Designing a minibinder against a Bacteroidota N-acetyltransferase

Target N-acetyltransferase: MNTTIPKSYQIETPRFRLRIPSEADIPFVFSASRYEGFNDGMLWEPPESIEELKAPLSRSISAWQKGEGFSFTVDDKKTNQPLGRISIRITKEPGRWNVGFWTHPESQGKGIMTECLKAVLAFGFEKLMAEKIEACHALWNVASEKVLKRNGMQFEKYLEKGFLKKGKWVPENLLVITRSEWEKIR

Starting binder: MEPYEVELTSEELAEILEREPDAVEYLGVDPDNPWFQKYRVRNLDTGEVVEAYLFVDPELDLRA

Modelled complex:
């Protein structure tokens, strides 16, 4: 199986549809970044305008076409409204992929990413032929930790120096699931 | 593309911060390209002060 995934590819879950982001999503992404604290667990700072989000979108589409990273907008099947973003990208270690996600502040607390991560793990192991999938969460982000653990990901390492945020380290936990572990729980 | 003196990885910044925390000062995002985060960095070998940039991508550097 090659890793070429067409831009029209979608992942379905019981409640959600995951699809490649488009320019129509930019106001939605911008609106999430208007909430205080939204970016605290992320490397990026809130943009000043919707125009600033065009370049990241172009880079994500290019990465998709190269098979290096797949960002998905999560749509609610019932309302057709976007709810969040979940991505999976290749790491420097062969066969190892990294997952990240966020839910729009107004849609949090509804189990969205627990459901979506299950589907993205299946995508990574079955379509991308991953051997191992990892995720990092800020130490204080217990909601993300629960999402990861509910999907069978297990603590591997504490990262005292997880990422730089305004010149200061945000500590993270690194969680991992292997293909063999995933096959036992699928 | 805005000219900048040096682009650093997070690992390179981590090494400098570990050796001498006062050698690195966060300056904010680049006003012309907000996906570059600016730092003032003293080169620990030469004493030279440079402007360094860390590139971040909101889609592909996403954390859980």
């Amino acid at each position: 199986m090659n890793t070429t995934i067409p831009k029209s590819y979608q992942i379905e879950t019981p409640r959600f549809r995951l699809r490649i982001p488009s320019e129509a999503d930019i106001p939605f992404v911008f609106s999430a970044s208007r909430y205080e604290g939204f970016n605290d667990g992320m490397l990026w700072e809130p943009p000043e305008s919707i125009e600033e989000l065009k370049a990241p979108l172009s880079r994500s589409i290019s990465a998709w076409q190269k098979g290096e990273g797949f960002s998905f907008t999560v749509d609610d099947k019932k309302t057709n409204q976007p709810l969040g973003r979940i991505s999976i990208r290749i790491t420097k270690e062969p066969g190892r992929w990294n997952v990240g996600f966020w839910t729009h502040p107004e849609s949090q607390g509804k189990g969205i990413m627990t459901e979506c991560l299950k589907a993205v793990l299946a995508f990574g192991f079955e379509k991308l032929m991953a051997e191992k999938i990892e995720a990092c969460h800020a130490l204080w982000n217990v909601a993300s930790e629960k999402v990861l653990k509910r999907n069978g990901m297990q603590f591997e390492k504490y990262l005292e120096k997880g990422f730089l945020k305004k010149g200061k380290w945000v500590p993270e936990n690194l969680l991992v699931i292997t293909r063999s572990e995933w096959e036992k729980i699928r | 593309m805005e000219p900048y003196e040096v682009e650093l990885t997070s690992e390179e910044l981590a090494e400098i911060l570990e050796r001498e925390p006062d050698a690195v000062e966060y300056l904010g995002v680049d006003p012309d390209n907000p996906w570059f985060q600016k730092y003032r960095v003293r080169n620990l070998d030469t004493g030279e002060v440079v402007e360094a940039y860390l590139f971040v991508d909101p889609e592909l550097d996403l954390r859980a």

Every structure and every effect on binding here is computed, not measured, and reflects a model's assessment of the interface.

With the starting binder as the reference, what do Phe55→Tyr and Asp61→Asn do? Predicted affinity falls. Tyr55, on the binder's fourth strand, still lies against target Arg59 and adds a hydrogen bond to it, while loop residue 61 only grazes the target in either form. Binder Leu60 leaves target Ala63, but the contacts offer no clear explanation.

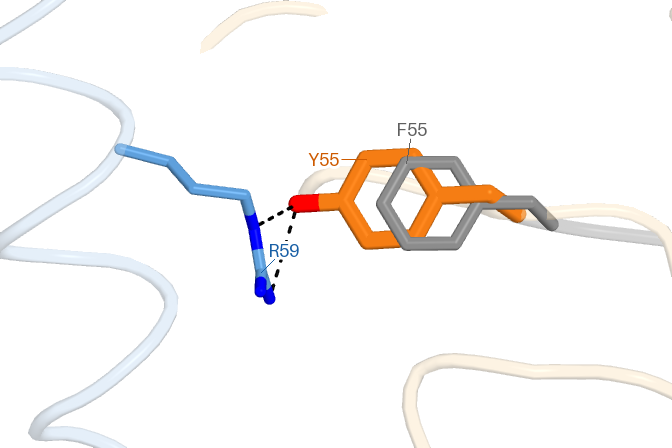
Phe55→Tyr beside target Arg59, with the old side chain gray, the new one orange and the target blue. Here and below, any dashes link polar atoms that lie close in one sampled model; some don't hold up in repeat predictions, and the text doesn't count them.

How does a mutant with Leu13→Ile and Val56→Ile fare? It is less likely to bind, by the model. Ile13 in the binder's first helix still meets target Leu164, and loop residue Ile56 still meets target Leu43 and Trp44. Farther along, binder Leu62 loses target Phe101, so small changes in shape may disturb the binder's C-terminal tail.

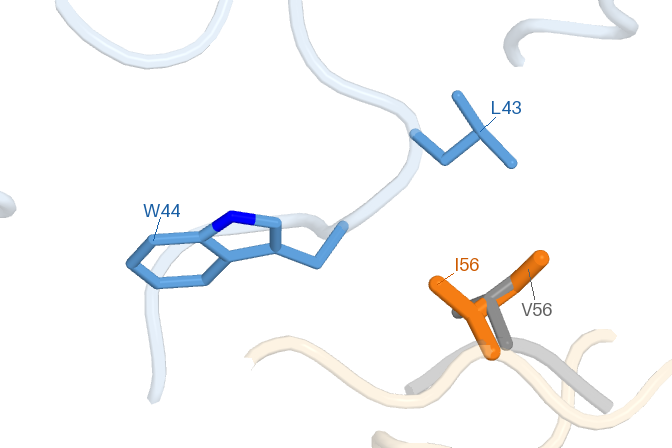
Val56→Ile with target Leu43 and Trp44.

What follows from Phe55→Met with Pro58→Lys? Predicted affinity decreases sharply. Met55 keeps the contact with target Arg59, but Lys58 gives up the proline's seat on target Trp44 and Pro56 and only brushes Arg59. Trading a rigid, nonpolar ring for a flexible cation is a plausible cause, though the two substitutions are not separated.

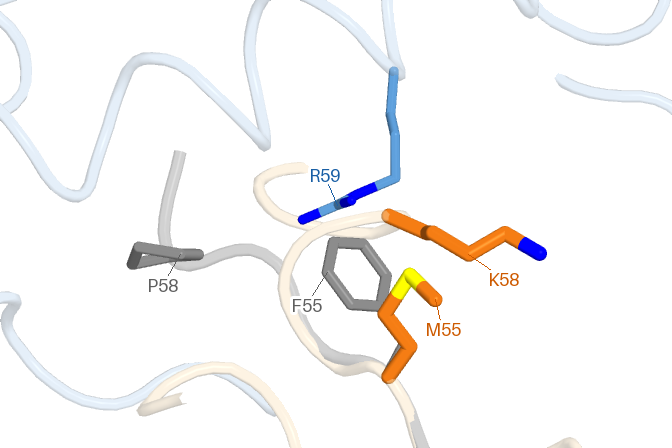
Pro58→Lys and Phe55→Met near target Arg59, with the old binder laid onto the new pose.

What happens with Gln37→Gly and Leu60→Asp? Predicted affinity falls steeply, and the model cannot place the binder reliably. In the reference, strand residue Gln37 hydrogen-bonds to the backbone of target Leu43, and Leu60 rests on target Ala63. Glycine has no side chain for that bond and may loosen the strand, while aspartate puts charge at a nonpolar contact.

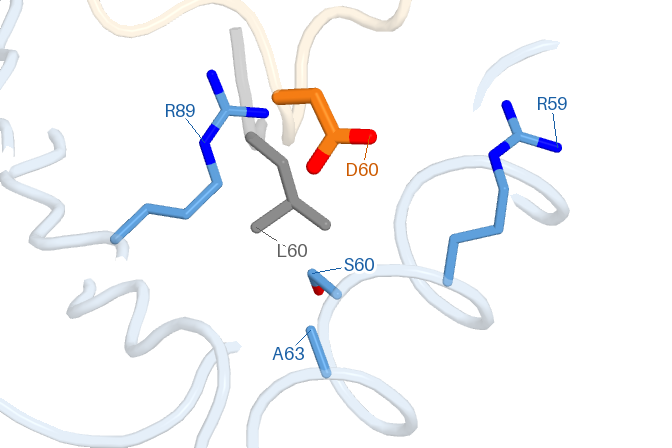
Leu60→Asp with target Arg59, Ser60, Ala63 and Arg89.

How do Leu13→Ala, Glu18→Ala, Arg63→Asp and Ala64→Gln act together? They are predicted to diminish binding greatly, leaving no dependable pose. The alanines trim side chains that reach target Leu164 and Lys161. In the tail, Asp63 would bring a negative charge to where arginine pairs with target Glu172, and Gln64 may crowd target Phe101 and Leu148. Any of these could contribute.

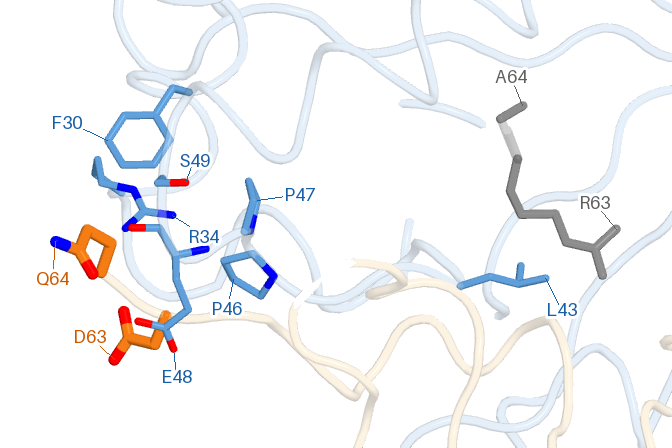
Ala64→Gln and Arg63→Asp laid onto the reference pose, with target residues including Phe30, Arg34 and Leu43.

What about Phe55→Ile with Arg63→Glu? Predicted affinity decreases. Ile55 no longer holds against target Arg59, and binder Asp57 loses its salt bridge to that residue. Glu63 keeps the main-chain hydrogen bond with target Phe101 but sits near the like charge of target Glu172, probably turning attraction into repulsion.

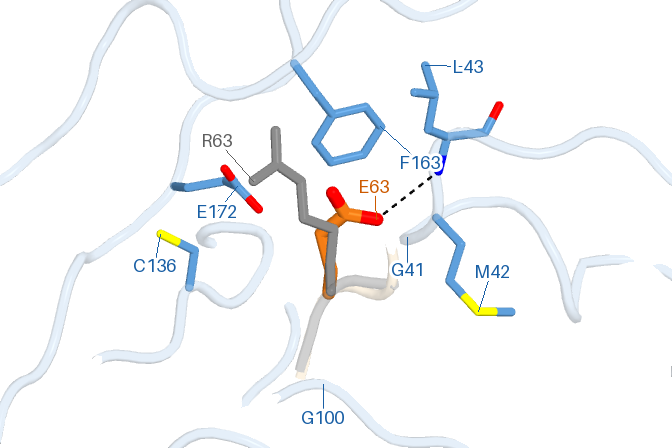
Arg63→Glu among target Leu43, Phe163 and Glu172.

Where do Arg63→Tyr and Ala64→Val lead? By the model, this mutant is less likely to bind. Tyr63 stays against target Phe163 but forfeits the salt bridge to Glu172 and the hydrogen bonds to Phe101 and Gly162. Val64 picks up target Gly100 and His137 while losing Leu148, which apparently does not compensate.

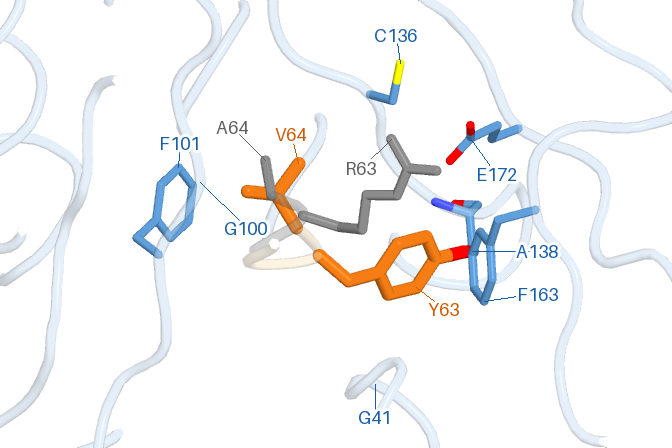
Ala64→Val and Arg63→Tyr with target Phe101, Cys136, Phe163 and Glu172.

What is the effect of Val56→Asp and Pro58→Leu? Predicted affinity falls a long way, and the binder's placement becomes uncertain. In the reference, these loop residues together cover target Leu43, Trp44 and Pro56. Burying a carboxylate on that nonpolar surface is probably costly, and losing proline may slacken the loop.

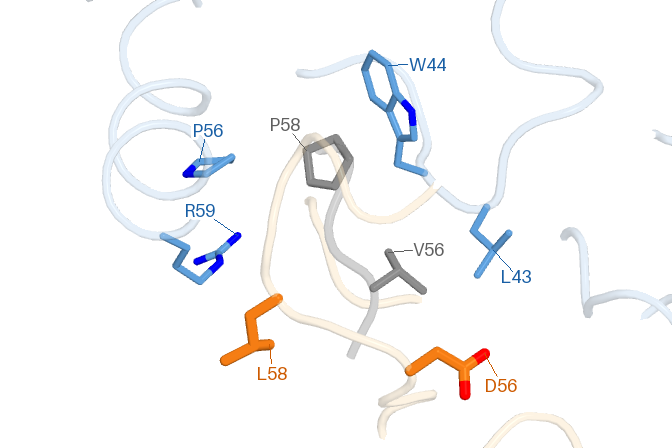
Pro58→Leu and Val56→Asp laid onto the reference pose, by target Leu43, Trp44, Pro56 and Arg59.

How does the binder respond to Leu17→Glu and Leu62→Ile? Predicted affinity rises, and this mutant becomes the reference. Helix residue 17 exchanges nonpolar contact with target Leu164 and Trp169 for a salt bridge to Lys161 and a hydrogen bond to Trp169. Ile62 retains target Gly100, Phe101 and Trp102, while binder Ser10 and Leu54 now reach target Trp169 and Leu164, respectively. The new polar pairing may help, but neither substitution is tested alone.

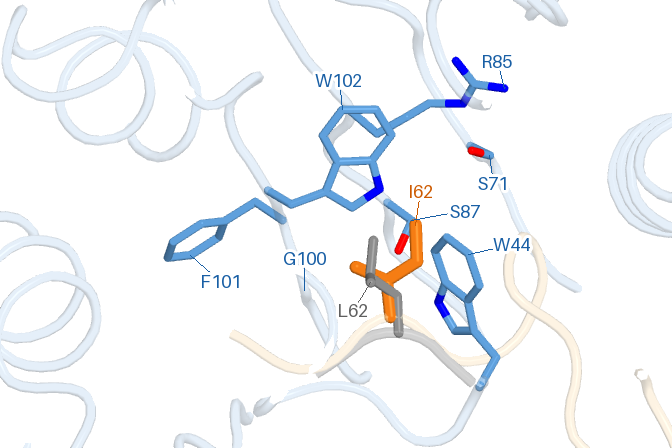
Leu62→Ile among target Trp44, Arg85, Gly100, Phe101 and Trp102.

What comes of adding Asn33→Asp, Pro34→Arg, Glu51→Ile and Asp61→Asn? The set is predicted to boost binding, and all four carry forward into the new reference. Where proline meets only target Glu52, loop residue Arg34 forms salt bridges with target Glu48 and Glu52, lies along Pro47 and hydrogen-bonds to the backbone of Pro46. Binder positions 33 and 51 make no lasting contact, and Asn61 gives up a salt bridge that the preceding reference makes with target Arg89. Matching arginine to the acidic patch is thus the likeliest explanation, though it is not isolated.

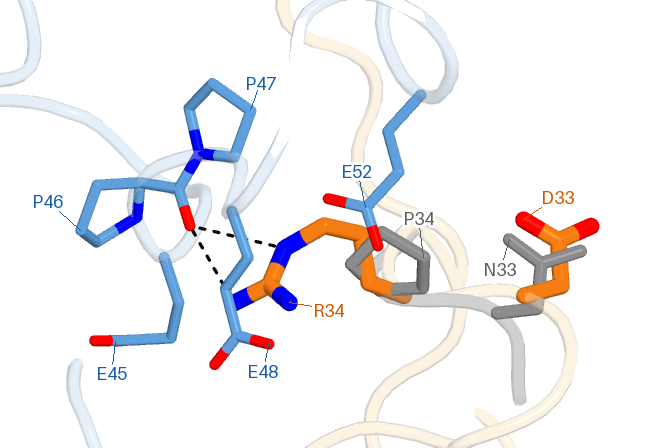
Pro34→Arg and Asn33→Asp near target Pro46, Pro47, Glu48 and Glu52.

What do Ser10→Ile, Ala14→Glu, Pro58→Leu and Ile62→Asp do to this reference? Predicted affinity decreases markedly. Both helix positions keep target Trp169, and Leu58 keeps target Trp44 and Pro56. Asp62, however, abandons target Trp44, Phe101 and Trp102 for a hydrogen bond to Ser87 and a salt bridge to Arg89. These polar links seem a poor exchange for burial among aromatic residues.

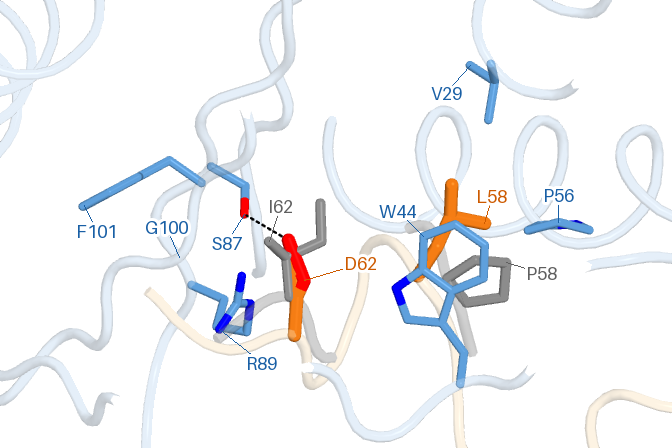
Ile62→Asp and Pro58→Leu with target Trp44, Pro56, Ser87 and Arg89.

How does Glu18→Tyr with Val56→Phe compare? The model finds this mutant far less likely to bind. Helix residue 18 only skims target Lys161 before and after, and Phe56 keeps target Leu43 and Trp44. Binder Arg63 loses its hydrogen bond to target Gly162, hinting that the bulky ring nudges the tail, but the contacts do not account for so large an effect.

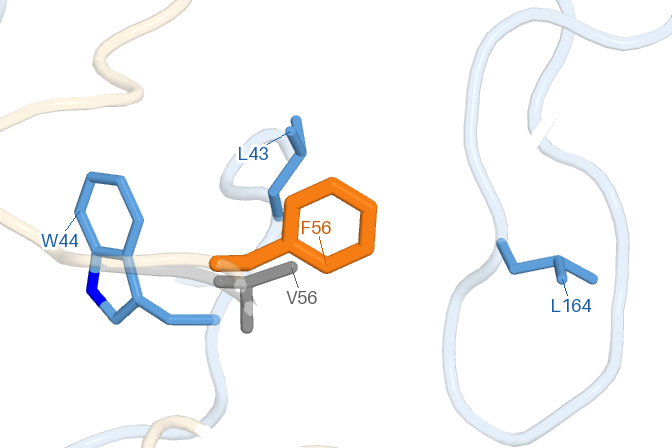
Val56→Phe with target Leu43, Trp44 and Leu164.

What if the tail takes Arg63→Asn and Ala64→Glu? Predicted affinity falls sharply, and the binder shifts on the target. Asn63 finds the backbone of target Phe38 but lacks arginine's links to Glu172 and Gly162. Glu64 leaves target Phe101 and Leu148 and loses the main-chain bond to Cys136, suggesting that a long, charged side chain cannot use alanine's niche.

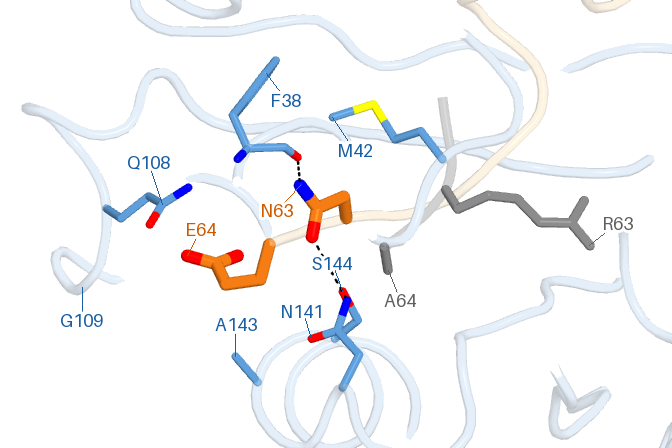
Ala64→Glu and Arg63→Asn by target Phe38, Met42, Ala143 and Ser144, with the old binder laid onto the new pose.

What results from Gln37→Thr and Ala64→Asp? The pair is predicted to diminish binding severely, and the pose moves. The shorter Thr37 loses the hydrogen bond to target Leu43. Asp64 bonds to target Thr103 but lets go of Cys136 and Leu148, and binder Arg34 loses its salt bridge to target Glu48. New contacts elsewhere do not appear to offset these losses.

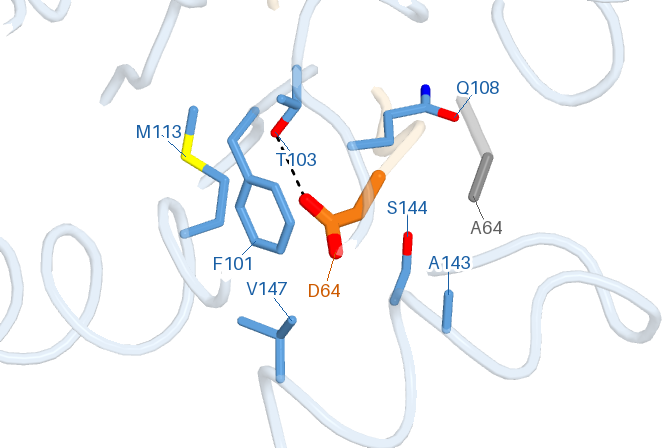
Ala64→Asp by target Phe101, Thr103, Met113 and Ser144, with the old binder laid onto the new pose.

How does a mutant with Arg34→Pro and Arg63→Ser behave? Its predicted affinity decreases greatly. Pro34 touches target Glu52 without any charge pairing, and Ser63 retains only the main-chain bond to target Phe101. Both arginines face acidic target residues in the reference, so removing them probably weakens separate anchors at once.

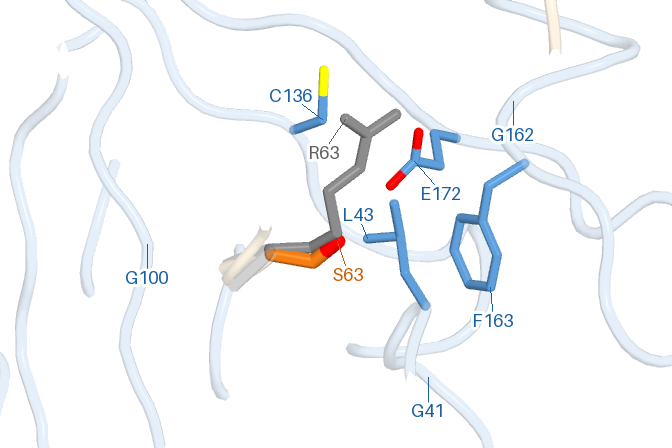
Arg63→Ser with target Leu43, Cys136, Gly162 and Glu172.

What is the outcome of Tyr26→His, Arg34→Trp, Asp57→Gln and Glu59→His? Binding becomes much less likely, by the model, and no trustworthy pose emerges. The substitutions remove the charges that pair with target Glu48, Glu52, Arg59 and Arg85, and shrink the strand residue lying on target Lys166 and Gly167. Lost charge complementarity is a reasonable inference, though each substitution's share is unknown.

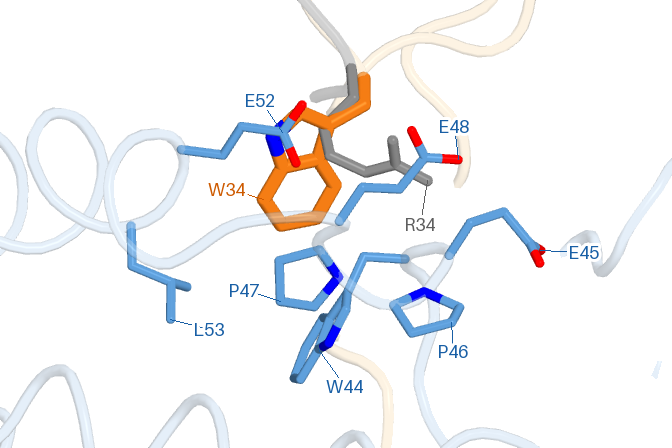
Arg34→Trp laid onto the reference pose, near target Pro46, Pro47, Glu48 and Glu52.

The best design overall carries Leu17→Glu, Asn33→Asp, Pro34→Arg, Glu51→Ile, Asp61→Asn and Leu62→Ile. Its predicted affinity is far above that of the start, and its interface is modelled with confidence.

Final binder: MEPYEVELTSEELAEIEEREPDAVEYLGVDPDDRWFQKYRVRNLDTGEVVIAYLFVDPELNIRA

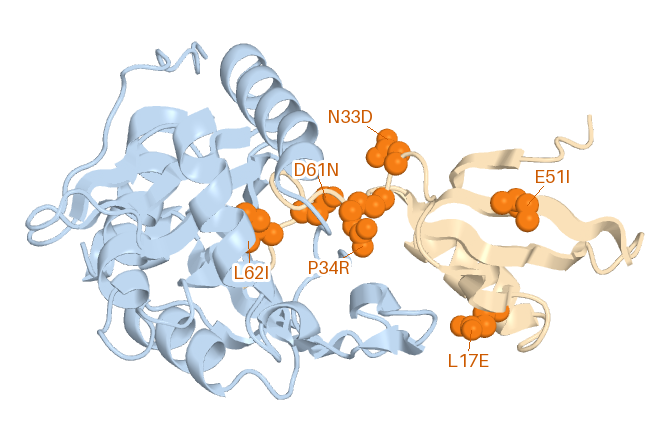
The final complex, with the target pale blue, the binder pale orange and the side chains that differ from the start as orange spheres.

The predictions favor a binder with a closely fitted tail: nonpolar Ile62 against target Trp44, Phe101 and Trp102, positive Arg63 paired with target Glu172, and small Ala64 bonded through its backbone to target Cys136. Binder Trp35, Val56 and Pro58 cover the nonpolar surface around target Trp44, while binder Gln37 reaches the backbone of target Leu43.

Around this core they favor complementary polar groups: binder Arg34 facing target Glu48 and Glu52, binder Asp57 and Glu59 facing target Arg59 and Arg85, and binder Glu17 hydrogen-bonded to target Trp169. They disfavor acidic residues at binder positions 56, 60 and 62 to 64, extra bulk at 56 or 64, and replacement of Gln37, Phe55, Pro58 or Arg63. Because every mutant combines substitutions, each of these preferences remains an inference.